# Nanobody mutations against an SMI1 / KNR4 family protein

The target is an SMI1 / KNR4 family (SUKH-1) protein from Eubacteriales.

Target sequence: MWAKFDFNDPYEGEIIESINNIPIPVEYIDFMKKHNGGEGDTGKSWLLLYPFEELVEINEDYQEYLKDGFIIGSNGGGELFGINGDGKYFIVPDIVEEEYLTVIGNSIENLPEDINRYWSNQ

Starting nanobody, numbered sequentially rather than by an antibody scheme: EVQLQESGGGLVQAGGSLRLSCAASGRTFLLYAMGWFRQAPGKEREFVAEISYFRDITYYADSVKGRFTISRDNAKNTVYLQMNSLKPEDTAVYYCAARREGLPDPVYWGQGTQVTVSS

Modelled complex:
Amino acid sequence: MWAKFDFNDPYEGEIIESINNIPIPVEYIDFMKKHNGGEGDTGKSWLLLYPFEELVEINEDYQEYLKDGFIIGSNGGGELFGINGDGKYFIVPDIVEEEYLTVIGNSIENLPEDINRYWSNQ
Amino acid sequence: EVQLQESGGGLVQAGGSLRLSCAASGRTFLLYAMGWFRQAPGKEREFVAEISYFRDITYYADSVKGRFTISRDNAKNTVYLQMNSLKPEDTAVYYCAARREGLPDPVYWGQGTQVTVSS
Repeated sequence: MWAKFDFNDPYEGEIIESINNIPIPVEYIDFMKKHNGGEGDTGKSWLLLYPFEELVEINEDYQEYLKDGFIIGSNGGGELFGINGDGKYFIVPDIVEEEYLTVIGNSIENLPEDINRYWSNQ
Repeated sequence: EVQLQESGGGLVQAGGSLRLSCAASGRTFLLYAMGWFRQAPGKEREFVAEISYFRDITYYADSVKGRFTISRDNAKNTVYLQMNSLKPEDTAVYYCAARREGLPDPVYWGQGTQVTVSS
């Protein structure tokens, strides 16, 4: 639930459509045009969602570790969140490697709830 | 891209203090965990301290807890290591480092600054 998030202002910069040749879902772009990231408490986790304009530079560091995805956020405690080539949202709860990715959802609107469900099932 | 430059090293007597500074340049300074490592002659580089890029969470090696304090000044793009109660075993080249969360090793390193603690 996004209701408790401290959102940044809407993104008004250049629209890119892929990160590391992975398509960015249109629904994610539309979300960032209204809310350019921010941070908040999902209920079971903190969530920092990176500003859209930072994604390219941030993901240069992950390029050799993630072949089919890119990182969009963090909980500040070592877990990262991302989007894969199928447009699904995932969590990486340890060191970033393809084999440790767990798909948790399929839309940015549900991401806080999907994160909470992930932790409830651990 | 981040570039790191350390300063503040030098020669100091045991029990003394030094403050190291690390000036960072780059658009995304606020999005890296910033840290300090050190390497004594003939030894492997070892972790000293780290401060998270948000929420200012700090971590310290056991050997420096209570004596060293890491902090950051985001307005100046600078990270500090306050070193108190220095011991001869703290003698090393100290490196500023930037680590991307989720990766085990720093992505960027400074050139290092020498700290020498005489007994």

All structures and binding effects described here are computed predictions, not measurements.

Round 1. The nanobody mutations R27L, Y32I and Y53R are together predicted to diminish binding greatly relative to the starting design. Beforehand, R27 in CDR1 forms a salt bridge with target E54, Y32 in the same loop hydrogen bonds to target D61, and Y53 in CDR2 rests against target L48. The variant cannot be placed reliably, so its contacts are unknown. Removing polar partners of the target's acidic helix is a plausible cost, but the three effects cannot be separated. The starting design remains the current lead.

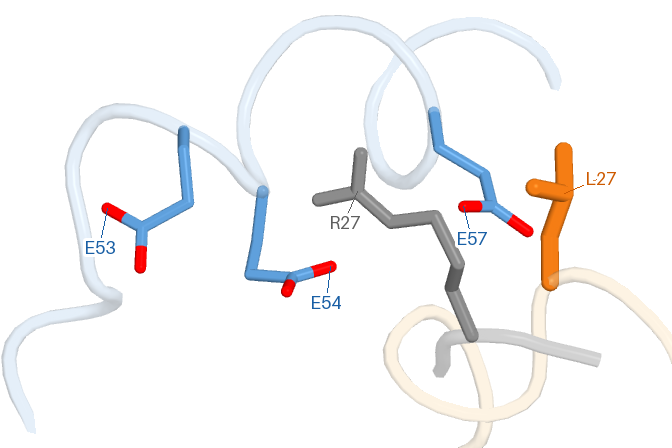
R27L is overlaid on the earlier pose near target E53, E54 and E57, with the old side chain in gray, the new one in orange and target residues in blue. In every panel, a dashed line is a polar contact in that particular model; the text counts only contacts that most of the models share.

Round 2. With L30S, F54L and Y108W, the nanobody comes out ahead in the prediction. In CDR2, leucine keeps the phenylalanine's packing against target W46, L48 and G76 but gives up target N75, while neighboring binder Y53 gains contact with target Y50. Positions 30 in CDR1 and 108 in CDR3 have no consistent contact before or after. These modest differences do not show which mutation helps. All three are carried forward in the current lead.

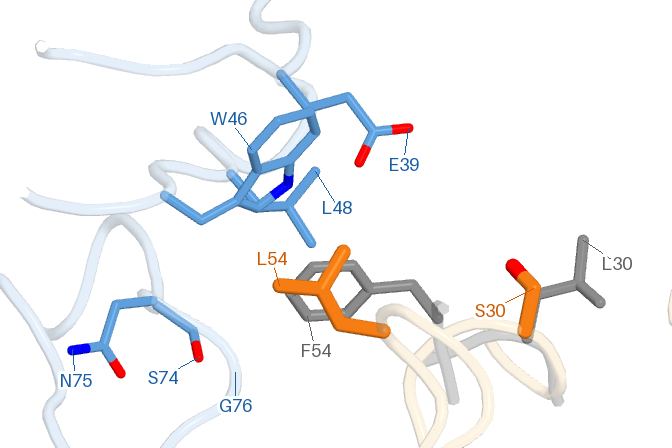
F54L and L30S are shown with target residues including W46, L48, N75 and G76.

Round 3. Combining L54W, L103I and V107I leaves predicted binding about the same. The larger tryptophan retains the leucine's partners and also reaches target E39. In CDR3, I103 meets target D61, Y62 and Y65 as leucine does, and I107 firms up a marginal contact with target D61. Elsewhere, gains such as a salt bridge from binder R27 to target E60 accompany losses such as the packing of binder P104 against target I95. The effects may cancel, and the current lead is unchanged.

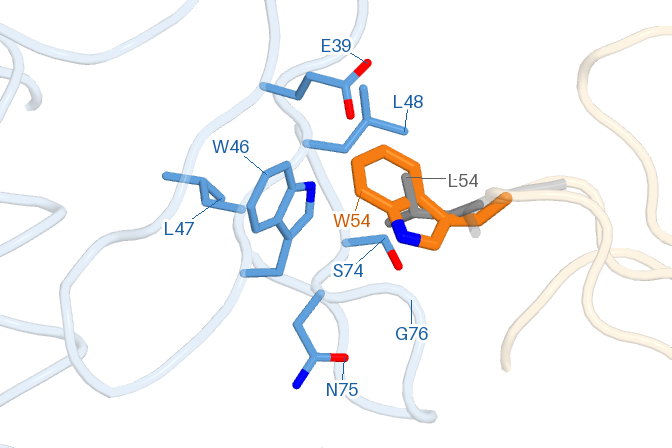
L54W is shown among target residues including E39, W46, L48 and G76.

Round 4. L31A on its own is predicted to diminish binding. This CDR1 leucine lies against target Y50 and E54, whereas alanine only grazes target I58. Binder Y53 also loses its hydrogen bond to target Y50. A methyl group is probably too short to cover the surface that leucine fills, so the current lead keeps L31.

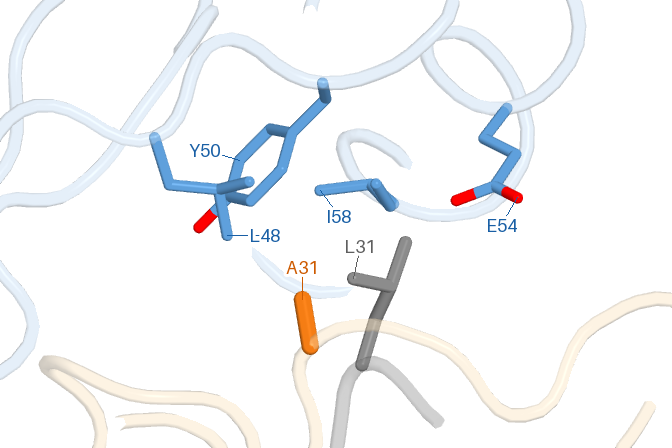
L31A is shown beside target L48, Y50, E54 and I58.

Round 5. The CDR3 mutation P106I comes out far behind in the prediction. Proline has no consistent target contact, while isoleucine reaches target Y65. However, binder L31 loses target E54, and binder Y53 loses both its packing and its hydrogen bond with target Y50. Proline restricts the backbone and may hold CDR3 in a shape that seats the other loops well. The mutation is dropped.

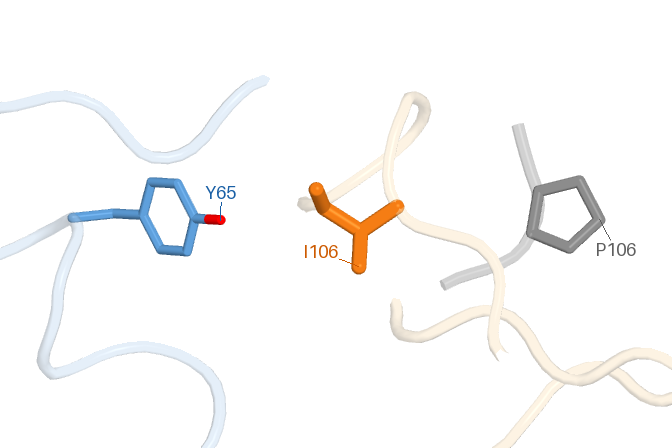
P106I is shown near target Y65, with the earlier binder overlaid on the new pose.

Round 6. T58P, in CDR2, puts the design behind the current lead in the prediction. Neither residue makes lasting contact with the target. Further away, binder E101 gains a hydrogen bond to the backbone of target G78, and binder L31 loses target Y50. The contacts offer no clear explanation, though proline lacks a backbone NH and could disturb the local fold. Threonine stays.

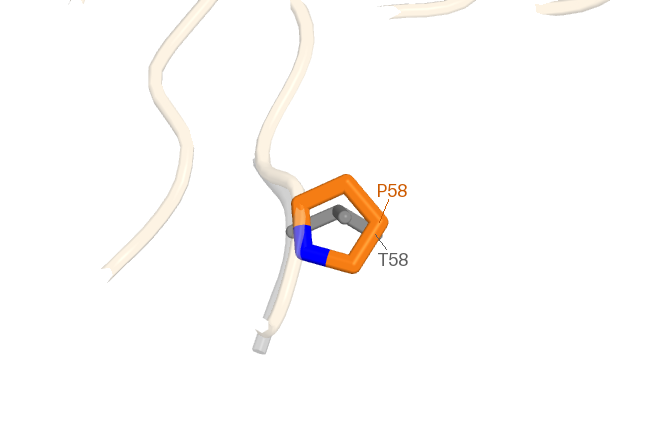
T58P is shown with no target residue close enough to draw.

Round 7. Y32L, L54D and R100P together are predicted to diminish binding severely. In the current lead, Y32 hydrogen bonds to target D61, and R100 in CDR3 forms a salt bridge with the same aspartate while lying against target I58 and Y62. Binder L54 covers target W46, L48 and G76. No dependable pose emerges for the variant. Removing two partners of target D61 could be costly, as could adding negative charge near an acidic surface, but no single cause is isolated. None of the mutations is kept.

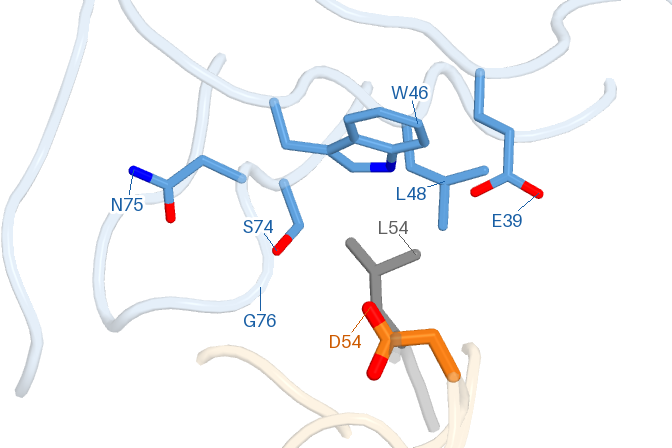
L54D is overlaid on the earlier pose near target residues including E39, W46, L48 and G76.

Round 8. A variant carrying L31I, G102R and V107D falls far behind in the prediction. Before mutation, binder L31 contacts target Y50 and E54, G102 makes a backbone-to-backbone hydrogen bond with target V96, and V107 brushes target D61. The variant's placement is too uncertain to assign contacts. Arginine may crowd the close approach that glycine allows, and aspartate may repel target D61, though neither is tested alone. The current lead stands.

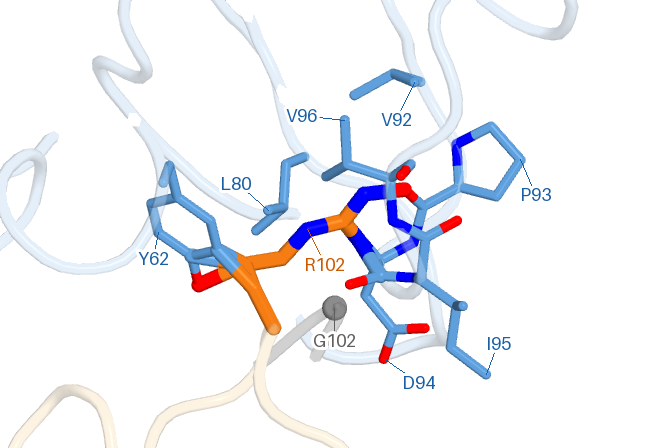
G102R is shown with target Y62, L80 and the stretch from V92 to V96.

Round 9. Y53I comes out about level with the current lead in the prediction. The tyrosine sits against target L48 and Y50 and hydrogen bonds to target Y50 and S74, while isoleucine keeps only the L48 contact. The ring and its hydrogen bonds therefore seem to add little net benefit, perhaps because water can satisfy the same polar groups. The mutation is not adopted.

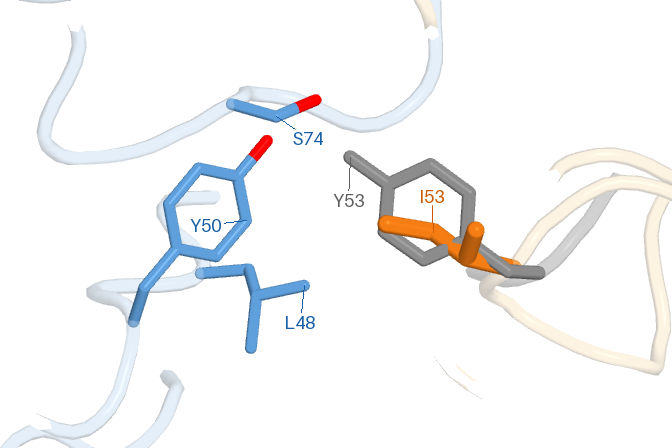
Y53I is shown next to target L48, Y50 and S74.

Round 10. L54N is predicted to boost binding. Leucine's packing against target W46, L48 and G76 disappears, and asparagine finds no consistent partner. Binder L31 also loses target E54, and binder Y53 loses target L48 and its hydrogen bond to target Y50. In exchange, the backbone of binder E1, in the framework, hydrogen bonds to target E60, and the backbones of binder R27 and T28 bond to target E57. Releasing CDR2 may let CDR1 settle more favorably on the acidic helix. This variant becomes the current lead.

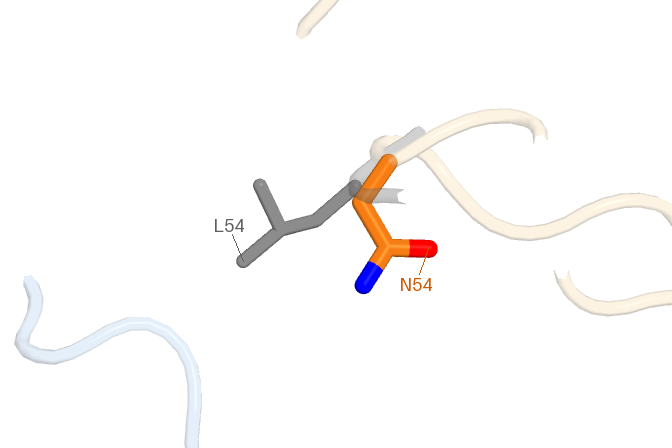
L54N is shown with the earlier binder overlaid on the new pose and no target residue near enough to draw.

Round 11. R100N is predicted to diminish binding sharply. The arginine lies along target I58, D61 and Y62 and forms a salt bridge with D61, whereas the asparagine variant has no reliable placement. Asparagine is shorter and neutral, so this single mutation suggests that the site needs arginine's reach, its charge or both. R100 is retained.

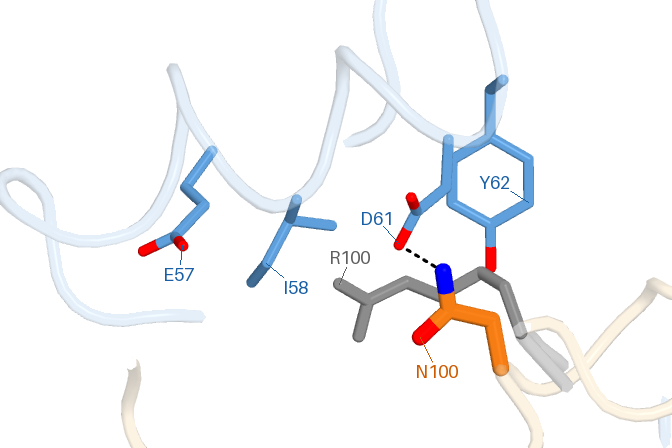
R100N is shown with target E57, I58, D61 and Y62.

Round 12. With T28S, the design comes out far behind in the prediction. This CDR1 threonine nestles among target E54, E57 and I58, bonding to E57 through both backbone and side chain. Serine makes only a hydrogen bond to target E54. Binder Y53 regains target L48, but binder E1 and R27 lose their hydrogen bonds to the helix. Threonine's extra methyl group probably supplies packing and orients the hydroxyl, helping to position the whole loop. The current lead keeps T28.

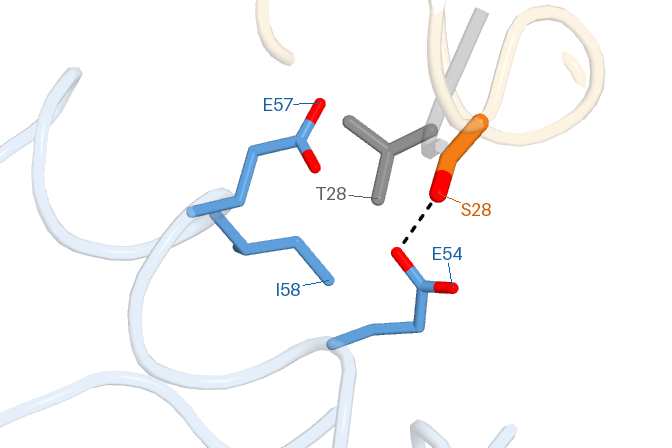
T28S is shown beside target E54, E57 and I58.

Round 13. S52Y, in CDR2, is predicted to diminish binding. Serine has no regular partner, whereas tyrosine lies across target G76, G77 and G78 and hydrogen bonds to target D94. The pose shifts, and binder Y53 gains contacts with target E39, L48 and G76 while binder E1 and R27 lose their hydrogen bonds to the helix. The added CDR2 contacts apparently fail to repay that loss, and the mutation is discarded.

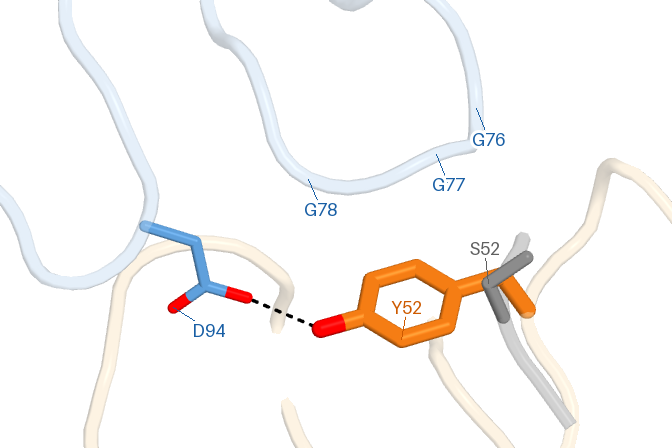
S52Y is shown with target G76, G77, G78 and D94, with the earlier binder overlaid on the new pose.

Round 14. The prediction places G26H far behind the current lead. Both residues only skim target E57, but nearby binder T28 loses its hydrogen bonds to that glutamate, and binder E1 loses its bond to target E60. Binder E101 does gain a bond to the backbone of target G78. Glycine may permit a CDR1 backbone shape that histidine disfavors, and it stays in place.

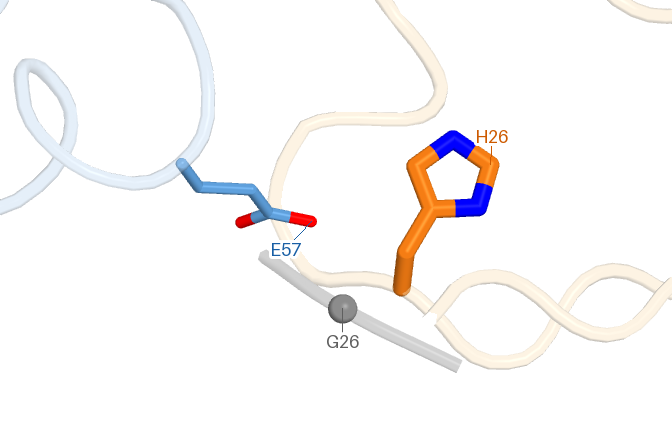
G26H is shown near target E57.

Round 15. L31A, combined with the reversions N54L and W108Y, is predicted to diminish binding greatly. A31 still contacts target Y50 and I58, and L54 returns to target W46, L48 and G76. In the current lead, W108 rests on target E60 and hydrogen bonds to target D61, and tyrosine does neither. Binder R27 loses its hydrogen bonds to the helix, while binder E1 switches from target E60 to E57. This resembles the trade of round 10 in reverse, although any of the three mutations may contribute. None is carried forward.

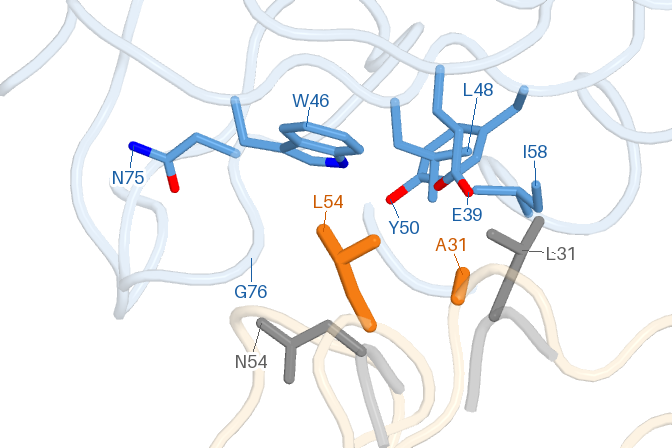
N54L and L31A are shown with target residues including W46, L48, Y50 and I58, with the earlier binder overlaid on the new pose.

Round 16. L31A, A33V and W108Y together come out behind in the prediction. A31 keeps target Y50 but loses I58, and position 33 in CDR1 has no consistent contact either way. Y108 merely brushes target E57, in place of tryptophan's contacts with target E60 and D61. Binder T28 and Y53 gain some contacts, but the backbone hydrogen bonds from binder E1, R27 and T28 to the helix disappear. A looser fit on the helix is a likely cause, and the current lead is unchanged.

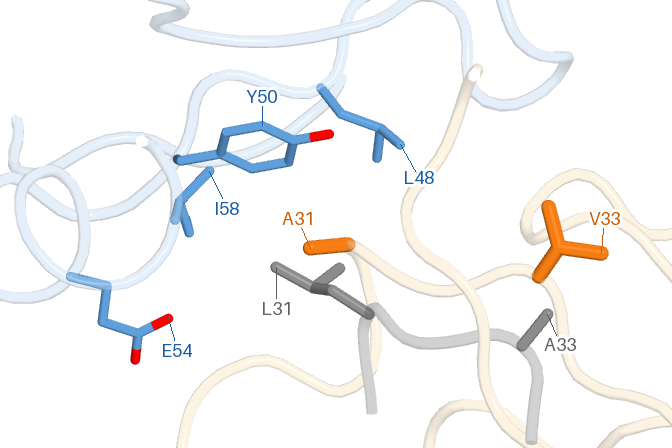
L31A and A33V are shown with target L48, Y50, E54 and I58.

The best design overall is the lead from round 10, carrying L30S, F54N and Y108W. It comes out far ahead of the start in the prediction, and its interface is modelled with moderate confidence.

Final sequence: EVQLQESGGGLVQAGGSLRLSCAASGRTFSLYAMGWFRQAPGKEREFVAEISYNRDITYYADSVKGRFTISRDNAKNTVYLQMNSLKPEDTAVYYCAARREGLPDPVWWGQGTQVTVSS

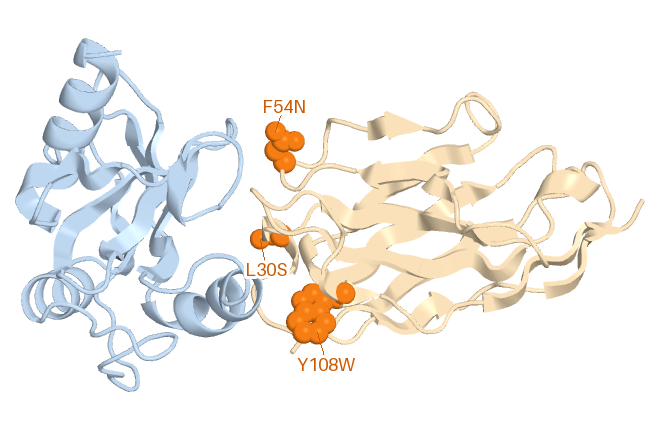
The final complex is shown with the target in pale blue, the binder in pale orange and the side chains that differ from the start as orange spheres.

The predictions favor a binder seated closely on the target's acidic helix, from E53 to Y62. Single mutations give the clearest support for a long, positive arginine at binder position 100 facing target D61, threonine at 28 against target E57, and leucine's hydrophobic bulk at 31 near target Y50. Binder G26 and P106 are also favored, probably for loop shape.

Other contacts belong to the best model but are not tested individually. Binder R27, Y32 and W108 combine packing with hydrogen bonds along the helix. Binder E101 offers a hydrogen bond acceptor to target S74, the small G102 pairs with the backbone of target V96, and the hydrophobic L103 lies against target Y62 and Y65.

In CDR2, the predictions prefer neutral, polar asparagine to leucine at position 54 and tolerate isoleucine in place of tyrosine at 53. They disfavor tyrosine at 52, proline at 58, removing the partners of target D61, and adding contacts elsewhere at the expense of the fit between CDR1 and the helix.